Reshaping a minibinder against BamD

A binder at this site on BamD, an outer membrane protein assembly factor from Bacteroidota, faces two kinds of chemistry. Near the target's N terminus lies a greasy stretch rich in leucine, isoleucine and methionine, while the neighboring helices carry charged and polar groups. One surface has to cover the first without leaving the second short of partners.

Target sequence: MCKKYIGLLLIMCVFAACGEYQKLLKSNDPELKYTKAIEYYDKKDYMRAQSLLDEVAHYYKGTERAEDVLNYLSKCYIGQKDYFSAGEYYQAYCRNYPKGRFAEEAFYMVGYCYYLESEDPRLDQNETYEAIKALQKFVDKYPEGENVTEAYNLLDELNDKLAYKELLSAKLYYNLGTYRGNNYEAAIIVANNALKKYPLTKHREELSFLVFASMYKQSVLSVVAKQDERYREAQDEYYSYINEYPNGKHRKEADRLNKEIEKFLKADRQNTNTENK

Starting 94-residue binder: SSKEEERERKHRMQKLYLEIPGKAVDKVEAEGKEFDDLPPEEQQEILLDFMYDVIPDLDDLEIEELAKIFAEQFGGSPEQAEELARLLKERKRQ

This is the structural model for those sequences.
């Protein structure tokens, strides 16, 4: 059918009342521009609101209203889903008005903007770290604040993302195994460091199982002189895993590996006992 | 960076989106008329003429971004933005 109608409808709806806006831009009345900018903001016309607020920002510099202008500019960028610019404007608000009327919200919004800009765990996590830093600063500064519960939820999500990134890295090492080195040792180190760094992550079970599975594989591939010690260490990790996750996702595989550990330890005990006969 | 280029393109197209109506209003006022007093059909024709005047100077990514801006202002879907971008690219080739 005719796709031209969709394009024409979109264009027609956007251009309503253009003359009024253009006259406001040419006006020498900054109070009117400010008032109309707020009206545009309330109508969700964030681009026109931002344009008018930019026009009057210099006029209000050094006045009490300068705080309001900066806060509204930040909110306009939020409405446009430009979270990078919004974050920069909220940071400027926090620097210039750390005890201002909107300071609590602005400190939260710095972290929230970084959170919204943060990437999938397989990509660079610079914004994730900045979000964590900003949200932690917010909860420390406003422990009874309106957004504290949400800030903790975002912190949990961001930390889980970082823990998941470490889990992917540890899984890669585990899958490489003995290829060009002892990758099982690397998997153990990465997974244990992740568990130490992110102790409350929802990925804790997967990390814990991976430590056990990697220790088992390392034991199997160890020289005879080290196998007894490493099998016992792997078994300690098995019990740690099943004690924390008795009905865990990996319980059956963990039990299977532990049966192999018990076969080794039983055979080793029998060899030690042959000296008594 | 790729993210930096996307932000700069978005800002350029937002500025253009706001400037097109200004040129239309200036032309009508230079003719001694008030833009808002014109019949709605005439207002739309003038705005479309200025829109079509800038399209040849835009690359495909700029047209796509401009279409996204229009769709967002209507509460439109990403599908509608893609459709508008396609229509504007077809107009450019003519």
């Amino acid at each position: 059918m005719c796709k031209k109608y969709i394009g024409l409808l979109l264009i027609m709806c956007v251009f309503a009342a253009c003359g009024e806006y253009q006259k406001l831009l040419k006006s020498n009345d900054p109070e009117l521009k400010y008032t109309k900018a707020i009206e545009y903001y309330d109508k969700k016309d964030y681009m026109r609101a931002q344009s008018l607020l930019d026009e009057v920002a210099h006029y209000y510099k050094g006045t009490e209203r300068a705080e309001d202008v900066l806060n509204y500019l930040s909110k306009c960028y939020i409405g446009q889903k430009d979270y990078f610019s919004a974050g920069e404007y909220y940071q400027a608000y926090c620097r210039n008005y750390p005890k201002g009327r909107f300071a609590e919200e602005a400190f939260y919004m710095v972290g929230y903007c970084y959170y919204l800009e943060s990437e999938d765990p397989r990509l660079d996590q610079n914004e994730t770290y900045e979000a964590i830093k900003a949200l932690q600063k917010f909860v420390d500064k406003y422990p009874e604040g309106e957004n504290v519960t949400e800030a903790y939820n975002l912190l949990d999500e961001l930390n889980d993302k970082l823990a998941y990134k470490e889990l992917l890295s540890a899984k890669l090492y585990y899958n490489l195994g003995t290829y060009r080195g002892n990758n099982y040792e690397a998997a153990i180190i990465v997974a244990n460091n992740a568990l130490k760094k992110y102790p409350l992550t929802k990925h804790r079970e997967e990390l814990s199982f991976l430590v056990f599975a990697s220790m088992y594989k390392q034991s199997v591939l160890s020289v005879v002189a080290k196998q007894d010690e490493r099998y016992r260490e792997a078994q300690d990790e098995y019990y740690s895993y099943i004690n924390e996750y008795p009905n865990g996702k990996h319980r059956k595989e963990a039990d299977r590996l532990n049966k192999e550990i018990e076969k080794f330890l039983k055979a080793d005990r029998q060899n030690t006992n042959t000296e008594n006969k | 960076s790729s993210k930096e280029e996307e932000r700069e393109r978005k800002h350029r197209m937002q500025k253009l989106y706001l400037e097109i109506p200004g040129k239309a209003v200036d032309k009508v006022e230079a003719e001694g008329k008030e833009f808002d007093d014109l019949p709605p059909e005439e207002q739309q024709e003038i705005l479309l003429d200025f829109m079509y005047d800038v399209i040849p100077d835009l690359d495909d990514l700029e047209i796509e971004e401009l279409a996204k801006i229009f769709a967002e202002q209507f509460g439109g879907s990403p599908e509608q933005a893609e459709e508008l971008a396609r229509l504007l690219k077809e107009r450019k080739r003519q």

Nothing was tested at the bench: all structures and effects on binding came from computation. Each mutant was built on the best design so far, called the reference, and compared with it. Swaps always refer to binder positions.

1. The first mutant combined F74W and L87E. Binder Phe74 had rested against the target's Leu10, Cys13 and Val14, and Leu87 against its Lys4. Predicted binding was essentially unchanged, and the starting design remained the reference. Trp74 kept Leu10 and Val14 but lost Cys13, while Glu87 only grazed the target. The larger ring apparently found no extra surface, and the acid formed no salt bridge with the nearby lysines.

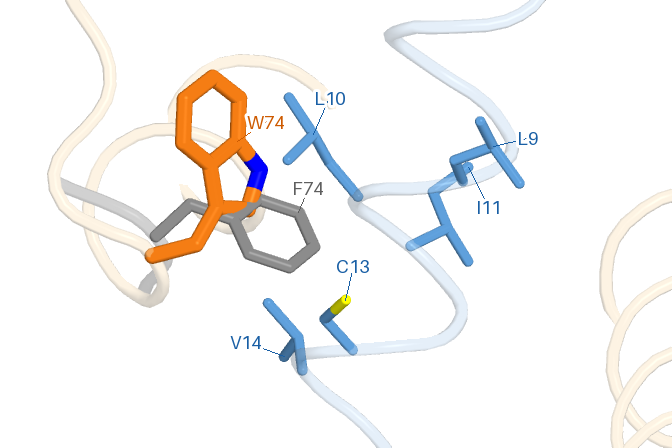
The F74W swap beside target Leu9, Leu10, Ile11, Cys13 and Val14, with the old side chain gray, the new one orange and target residues blue. Each close-up shows one of several predicted models, with close polar atoms joined by dashes; the description keeps to bonds found in a majority of the models.

2. Next came G22A with L87W. Binder Gly22 had hardly reached target Gln22, and Leu87 had leaned on target Lys4. The pair was expected to help, and both swaps entered the reference. Ala22 remained marginal to the interface, but Trp87 hydrogen-bonded to the backbone of Lys4 and lay against that residue, Gly7, Leu8 and Ile11. An indole can both cover greasy surface and donate a hydrogen bond, and alanine favors a helix more than glycine does. Either might have contributed in this pose.

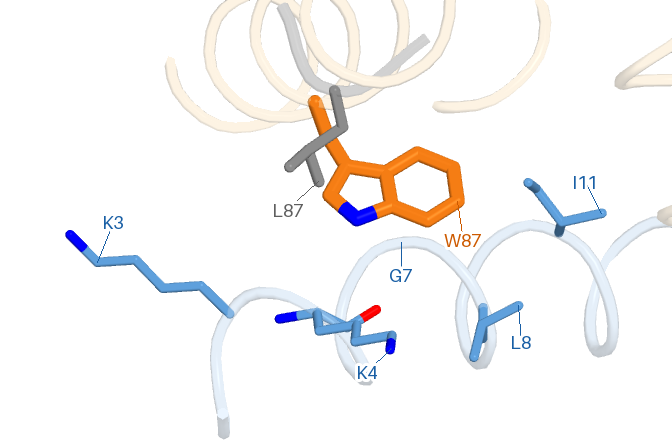
The L87W swap with target Lys3, Lys4, Gly7, Leu8 and Ile11.

3. Q73R replaced a helix 3 glutamine that had touched the target's Val14 and Met47. This mutant was expected to be a weaker binder and was set aside. Arg73 kept Val14 and formed a salt bridge with target Asp45, but it left Met47 and approached target Arg48. Lost packing and repulsion between the arginines probably outweighed the new ion pair.

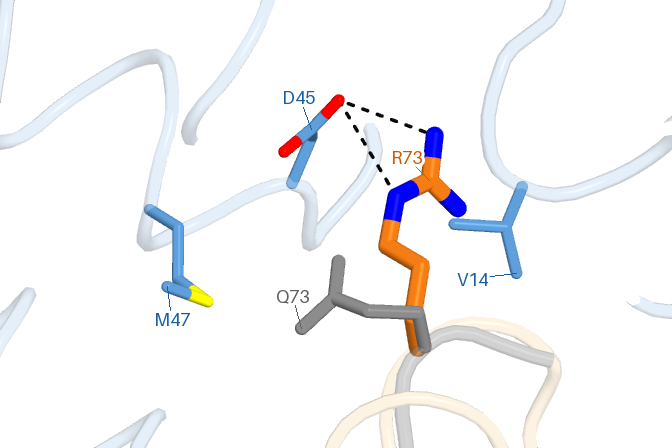
The Q73R swap with target Val14, Asp45 and Met47.

4. D26Y and E29L changed two helix 1 acids, each of which had formed a salt bridge with target Lys26. Predicted binding was reduced, so neither was kept. Tyr26 and Leu29 only skimmed the lysine. The likely cost was giving up charge pairing without gaining hydrophobic packing, though the share of each swap was unknown.

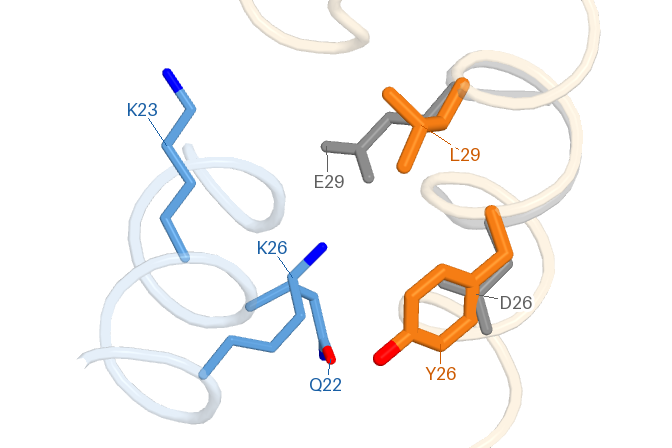
The D26Y and E29L swaps with target Gln22, Lys23 and Lys26.

5. R7M was paired with Y17H. Binder Arg7 had lain on target Phe84 and paired with Glu117, while Tyr17 had covered the target's Val14, Phe15 and Met47. The swaps were expected to hurt badly and were discarded. No reliable bound arrangement emerged, so there were no new contacts to read. Methionine cannot form a salt bridge, and histidine is a smaller, more polar ring than tyrosine; either change could have been responsible.

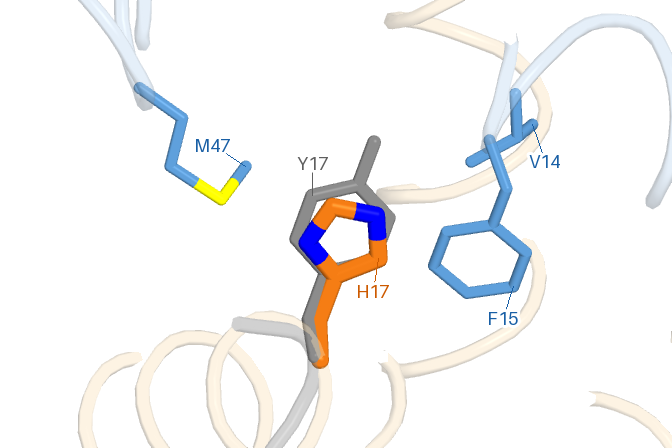
The Y17H swap with target Val14, Phe15 and Met47.

6. This mutant carried P21E and F74N. In the reference, Pro21 had sat against the target's Phe15 and Cys18, and Phe74 against its Leu10 and Val14. Predicted binding was improved, making this the new reference. The binder shifted on the target. Glu21 touched Cys18 and Gln22, hydrogen-bonded to the latter and formed a salt bridge with target Arg48, whereas Asn74 made only glancing contact. Elsewhere, binder His11 and Leu18 gained packing on target Tyr77 and Tyr21, respectively. The gain may have come from the new polar contacts, from relieving a proline in helix 1 or from the shift as a whole, and could not be assigned to one swap.

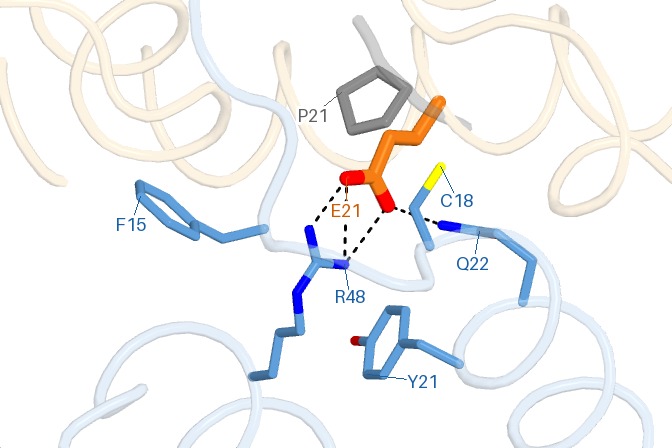
The P21E swap with target Phe15, Cys18, Tyr21, Gln22 and Arg48.

7. W87L restored the original leucine where Trp87, in the shifted pose, had been lying on target Tyr5 and Leu8. It was expected to make little difference, and the reference kept its tryptophan. Leu87 merely brushed target Gly7. Since that packing could be lost without evident cost, the large ring seemed dispensable in this arrangement.

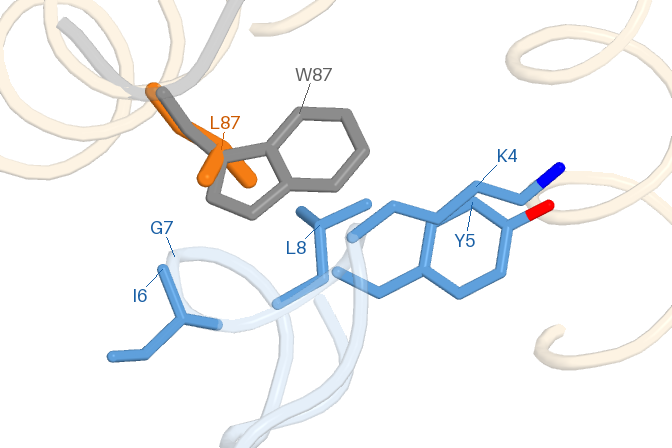
The W87L swap with target Lys4, Tyr5, Ile6, Gly7 and Leu8.

8. W87L was then combined with N74W. Binder Asn74 had hovered at the edge of the target stretch from Met12 to Phe15, and Trp87 had covered target Tyr5 and Leu8. Predicted binding stayed about level, and the reference stood. Trp74 barely engaged the target, while binder Leu87 and Leu84 both met Tyr5. As in the first mutant, extra bulk at position 74 appeared to buy nothing.

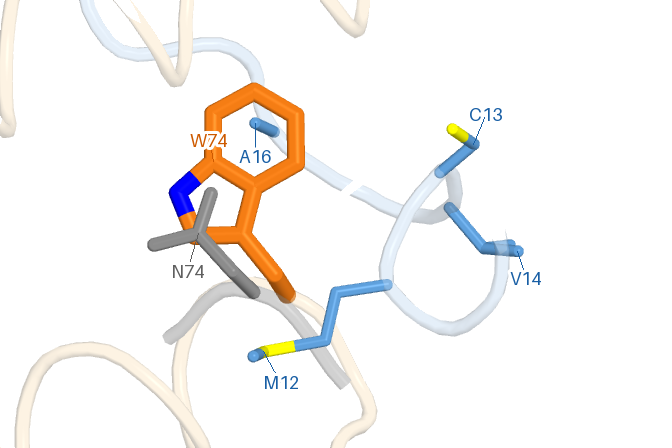
The N74W swap with target Met12, Cys13, Val14 and Ala16.

9. E21N and Q44N each shortened a side chain. Binder Glu21 had engaged the target's Cys18, Gln22 and Arg48, and Gln44 had hydrogen-bonded to the backbone of target Met12. The result was expected to be a weaker binder and was dropped. Asn21 kept Cys18 but lost Gln22 and offered Arg48 only a neutral hydrogen bond. Asn44 no longer bonded to Met12. Shorter reach plausibly mattered, but at which position was unresolved.

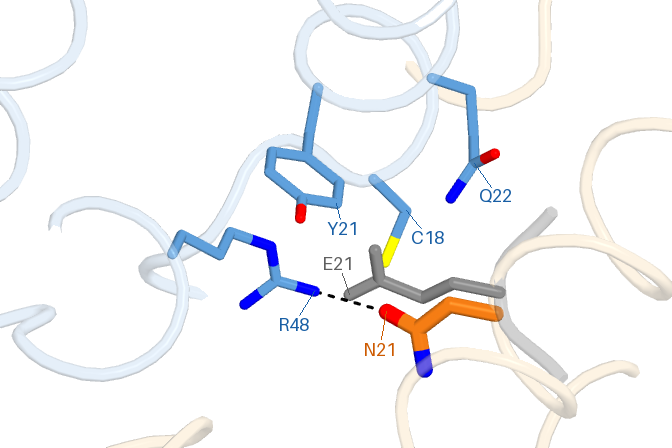
The E21N swap with target Cys18, Tyr21, Gln22 and Arg48.

10. E21T came with F70W. Binder Glu21 had the same partners as before, while Phe70 had no consistent contact in this pose. Predicted binding was practically unchanged, and neither swap was adopted. Thr21 retained only target Cys18. Meanwhile Trp70 reached target Met12, and binder Gln44 and Leu48 gained packing along the greasy stretch. Either that packing offset the lost polar contacts, or the salt bridge to Arg48 was worth less than it looked.

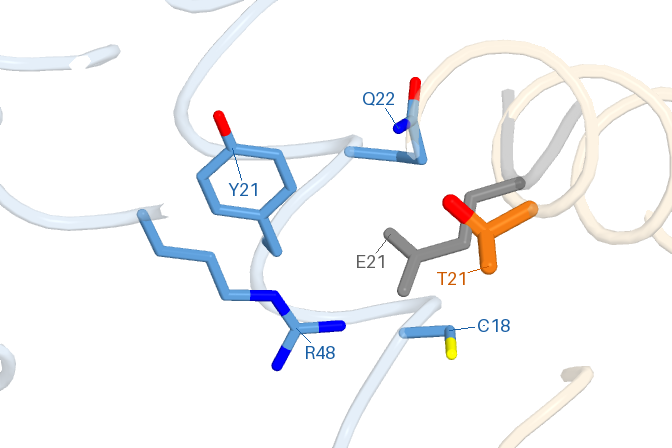
The E21T swap with target Cys18, Tyr21, Gln22 and Arg48.

11. Q14P altered a helix 1 glutamine that had rested on target Met47 and hydrogen-bonded to target Gln80. The swap was expected to help, and it joined the reference. Pro14 kept Met47 but gave up the hydrogen bond. Nearer the binder's N terminus, Lys3 settled against the target's Glu117 and Glu119, and Arg7 gained a salt bridge with its Glu127, although some other contacts were lost. Proline usually disrupts helices; here a bend may have brought these basic residues closer to the acidic patch.

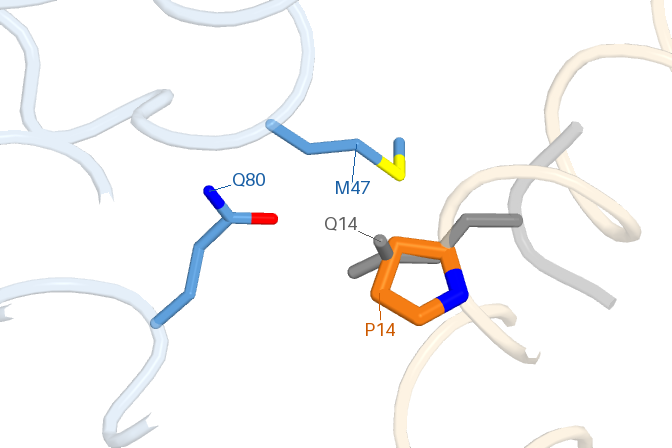
The Q14P swap with target Met47 and Gln80.

12. E41V changed a helix 2 glutamate that had no lasting contact with the target. The mutant was expected to be neither stronger nor weaker, so Glu41 stayed. Val41 found no partner either, suggesting that this position lay outside the working interface.

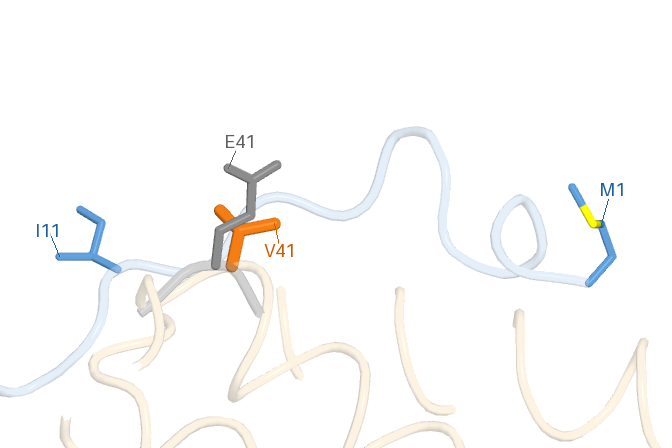
The E41V swap with target Met1 and Ile11.

13. E21Y was joined by D36H. Binder Glu21 had contacted the target's Cys18, Gln22 and Arg48. Asp36, in a binder loop, had touched target Ala17 and Gly19 and hydrogen-bonded to the backbone of Cys18, Gly19 and Glu20. Predicted binding was sharply reduced, and the reference was retained. Tyr21 scarcely met the target, and His36 lay against Cys18 and Gly19 without the hydrogen bonds. Aspartate is well suited to capping exposed backbone NH groups at the start of a helix, so losing that cap was a plausible cause, though a poorly fitting tyrosine could also have contributed.

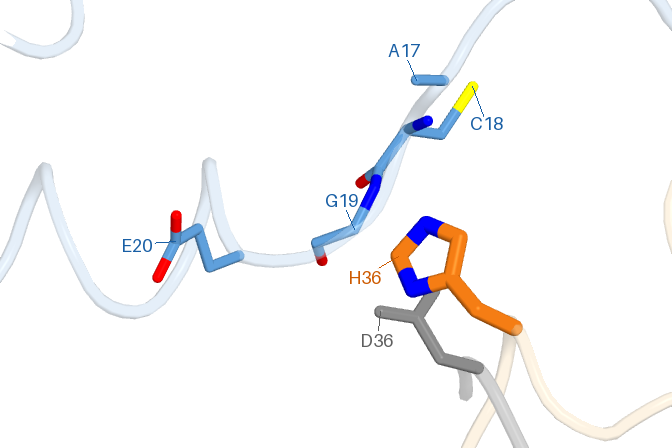
The D36H swap with target Ala17, Cys18, Gly19 and Glu20.

14. I69L exchanged a helix 3 isoleucine, which had pressed on target Met47, for its isomer. Predicted binding was much the same, and Ile69 was kept. Leu69 made only slight contact with Met47, perhaps tolerable because other binder residues also covered it.

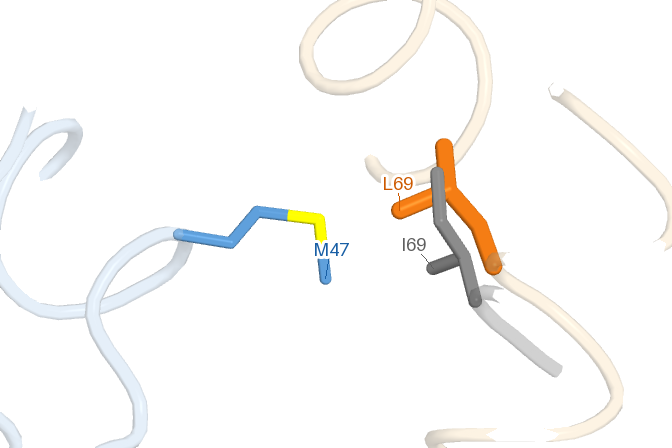
The I69L swap with target Met47.

The best design overall was the reference established by mutant 11, carrying Q14P, P21E, G22A, F74N and L87W. It was expected to be a much stronger binder than the starting design, and its interface was predicted with confidence.

Final sequence: SSKEEERERKHRMPKLYLEIEAKAVDKVEAEGKEFDDLPPEEQQEILLDFMYDVIPDLDDLEIEELAKIFAEQNGGSPEQAEELARWLKERKRQ

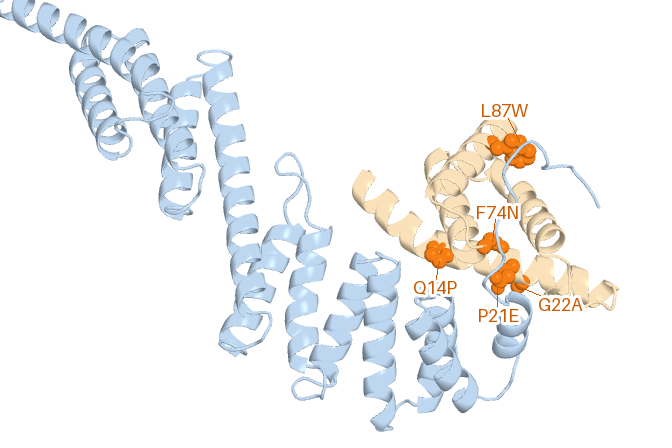
The whole final complex, with the target pale blue, the binder pale orange and side chains that differ from the start shown as orange spheres.

For this target, the predictions favored matching each patch's charge. Basic residues at binder positions 3 and 7 faced the target's Glu117, Glu119 and Glu127, and an acid at 26 paired with its Lys26. Asp36 capped the target backbone from Cys18 to Glu20. Glutamate at 21 reached the target's Gln22 and Arg48, although threonine was tolerated alongside F70W. Around target Met47, the favored arrangement was uncharged packing from binder Pro14, Tyr17, Leu18, Ile69 and Gln73. Binder positions 41, 74 and 87 appeared forgiving in the shifted pose.

The predictions disfavored arginine at 73, near target Arg48. They also argued against several paired changes whose members were never separated: removing the acids at 26 and 29, shortening both 21 and 44 to asparagine and, most strongly, replacing Arg7 together with Tyr17 or putting bulky rings at both 21 and 36.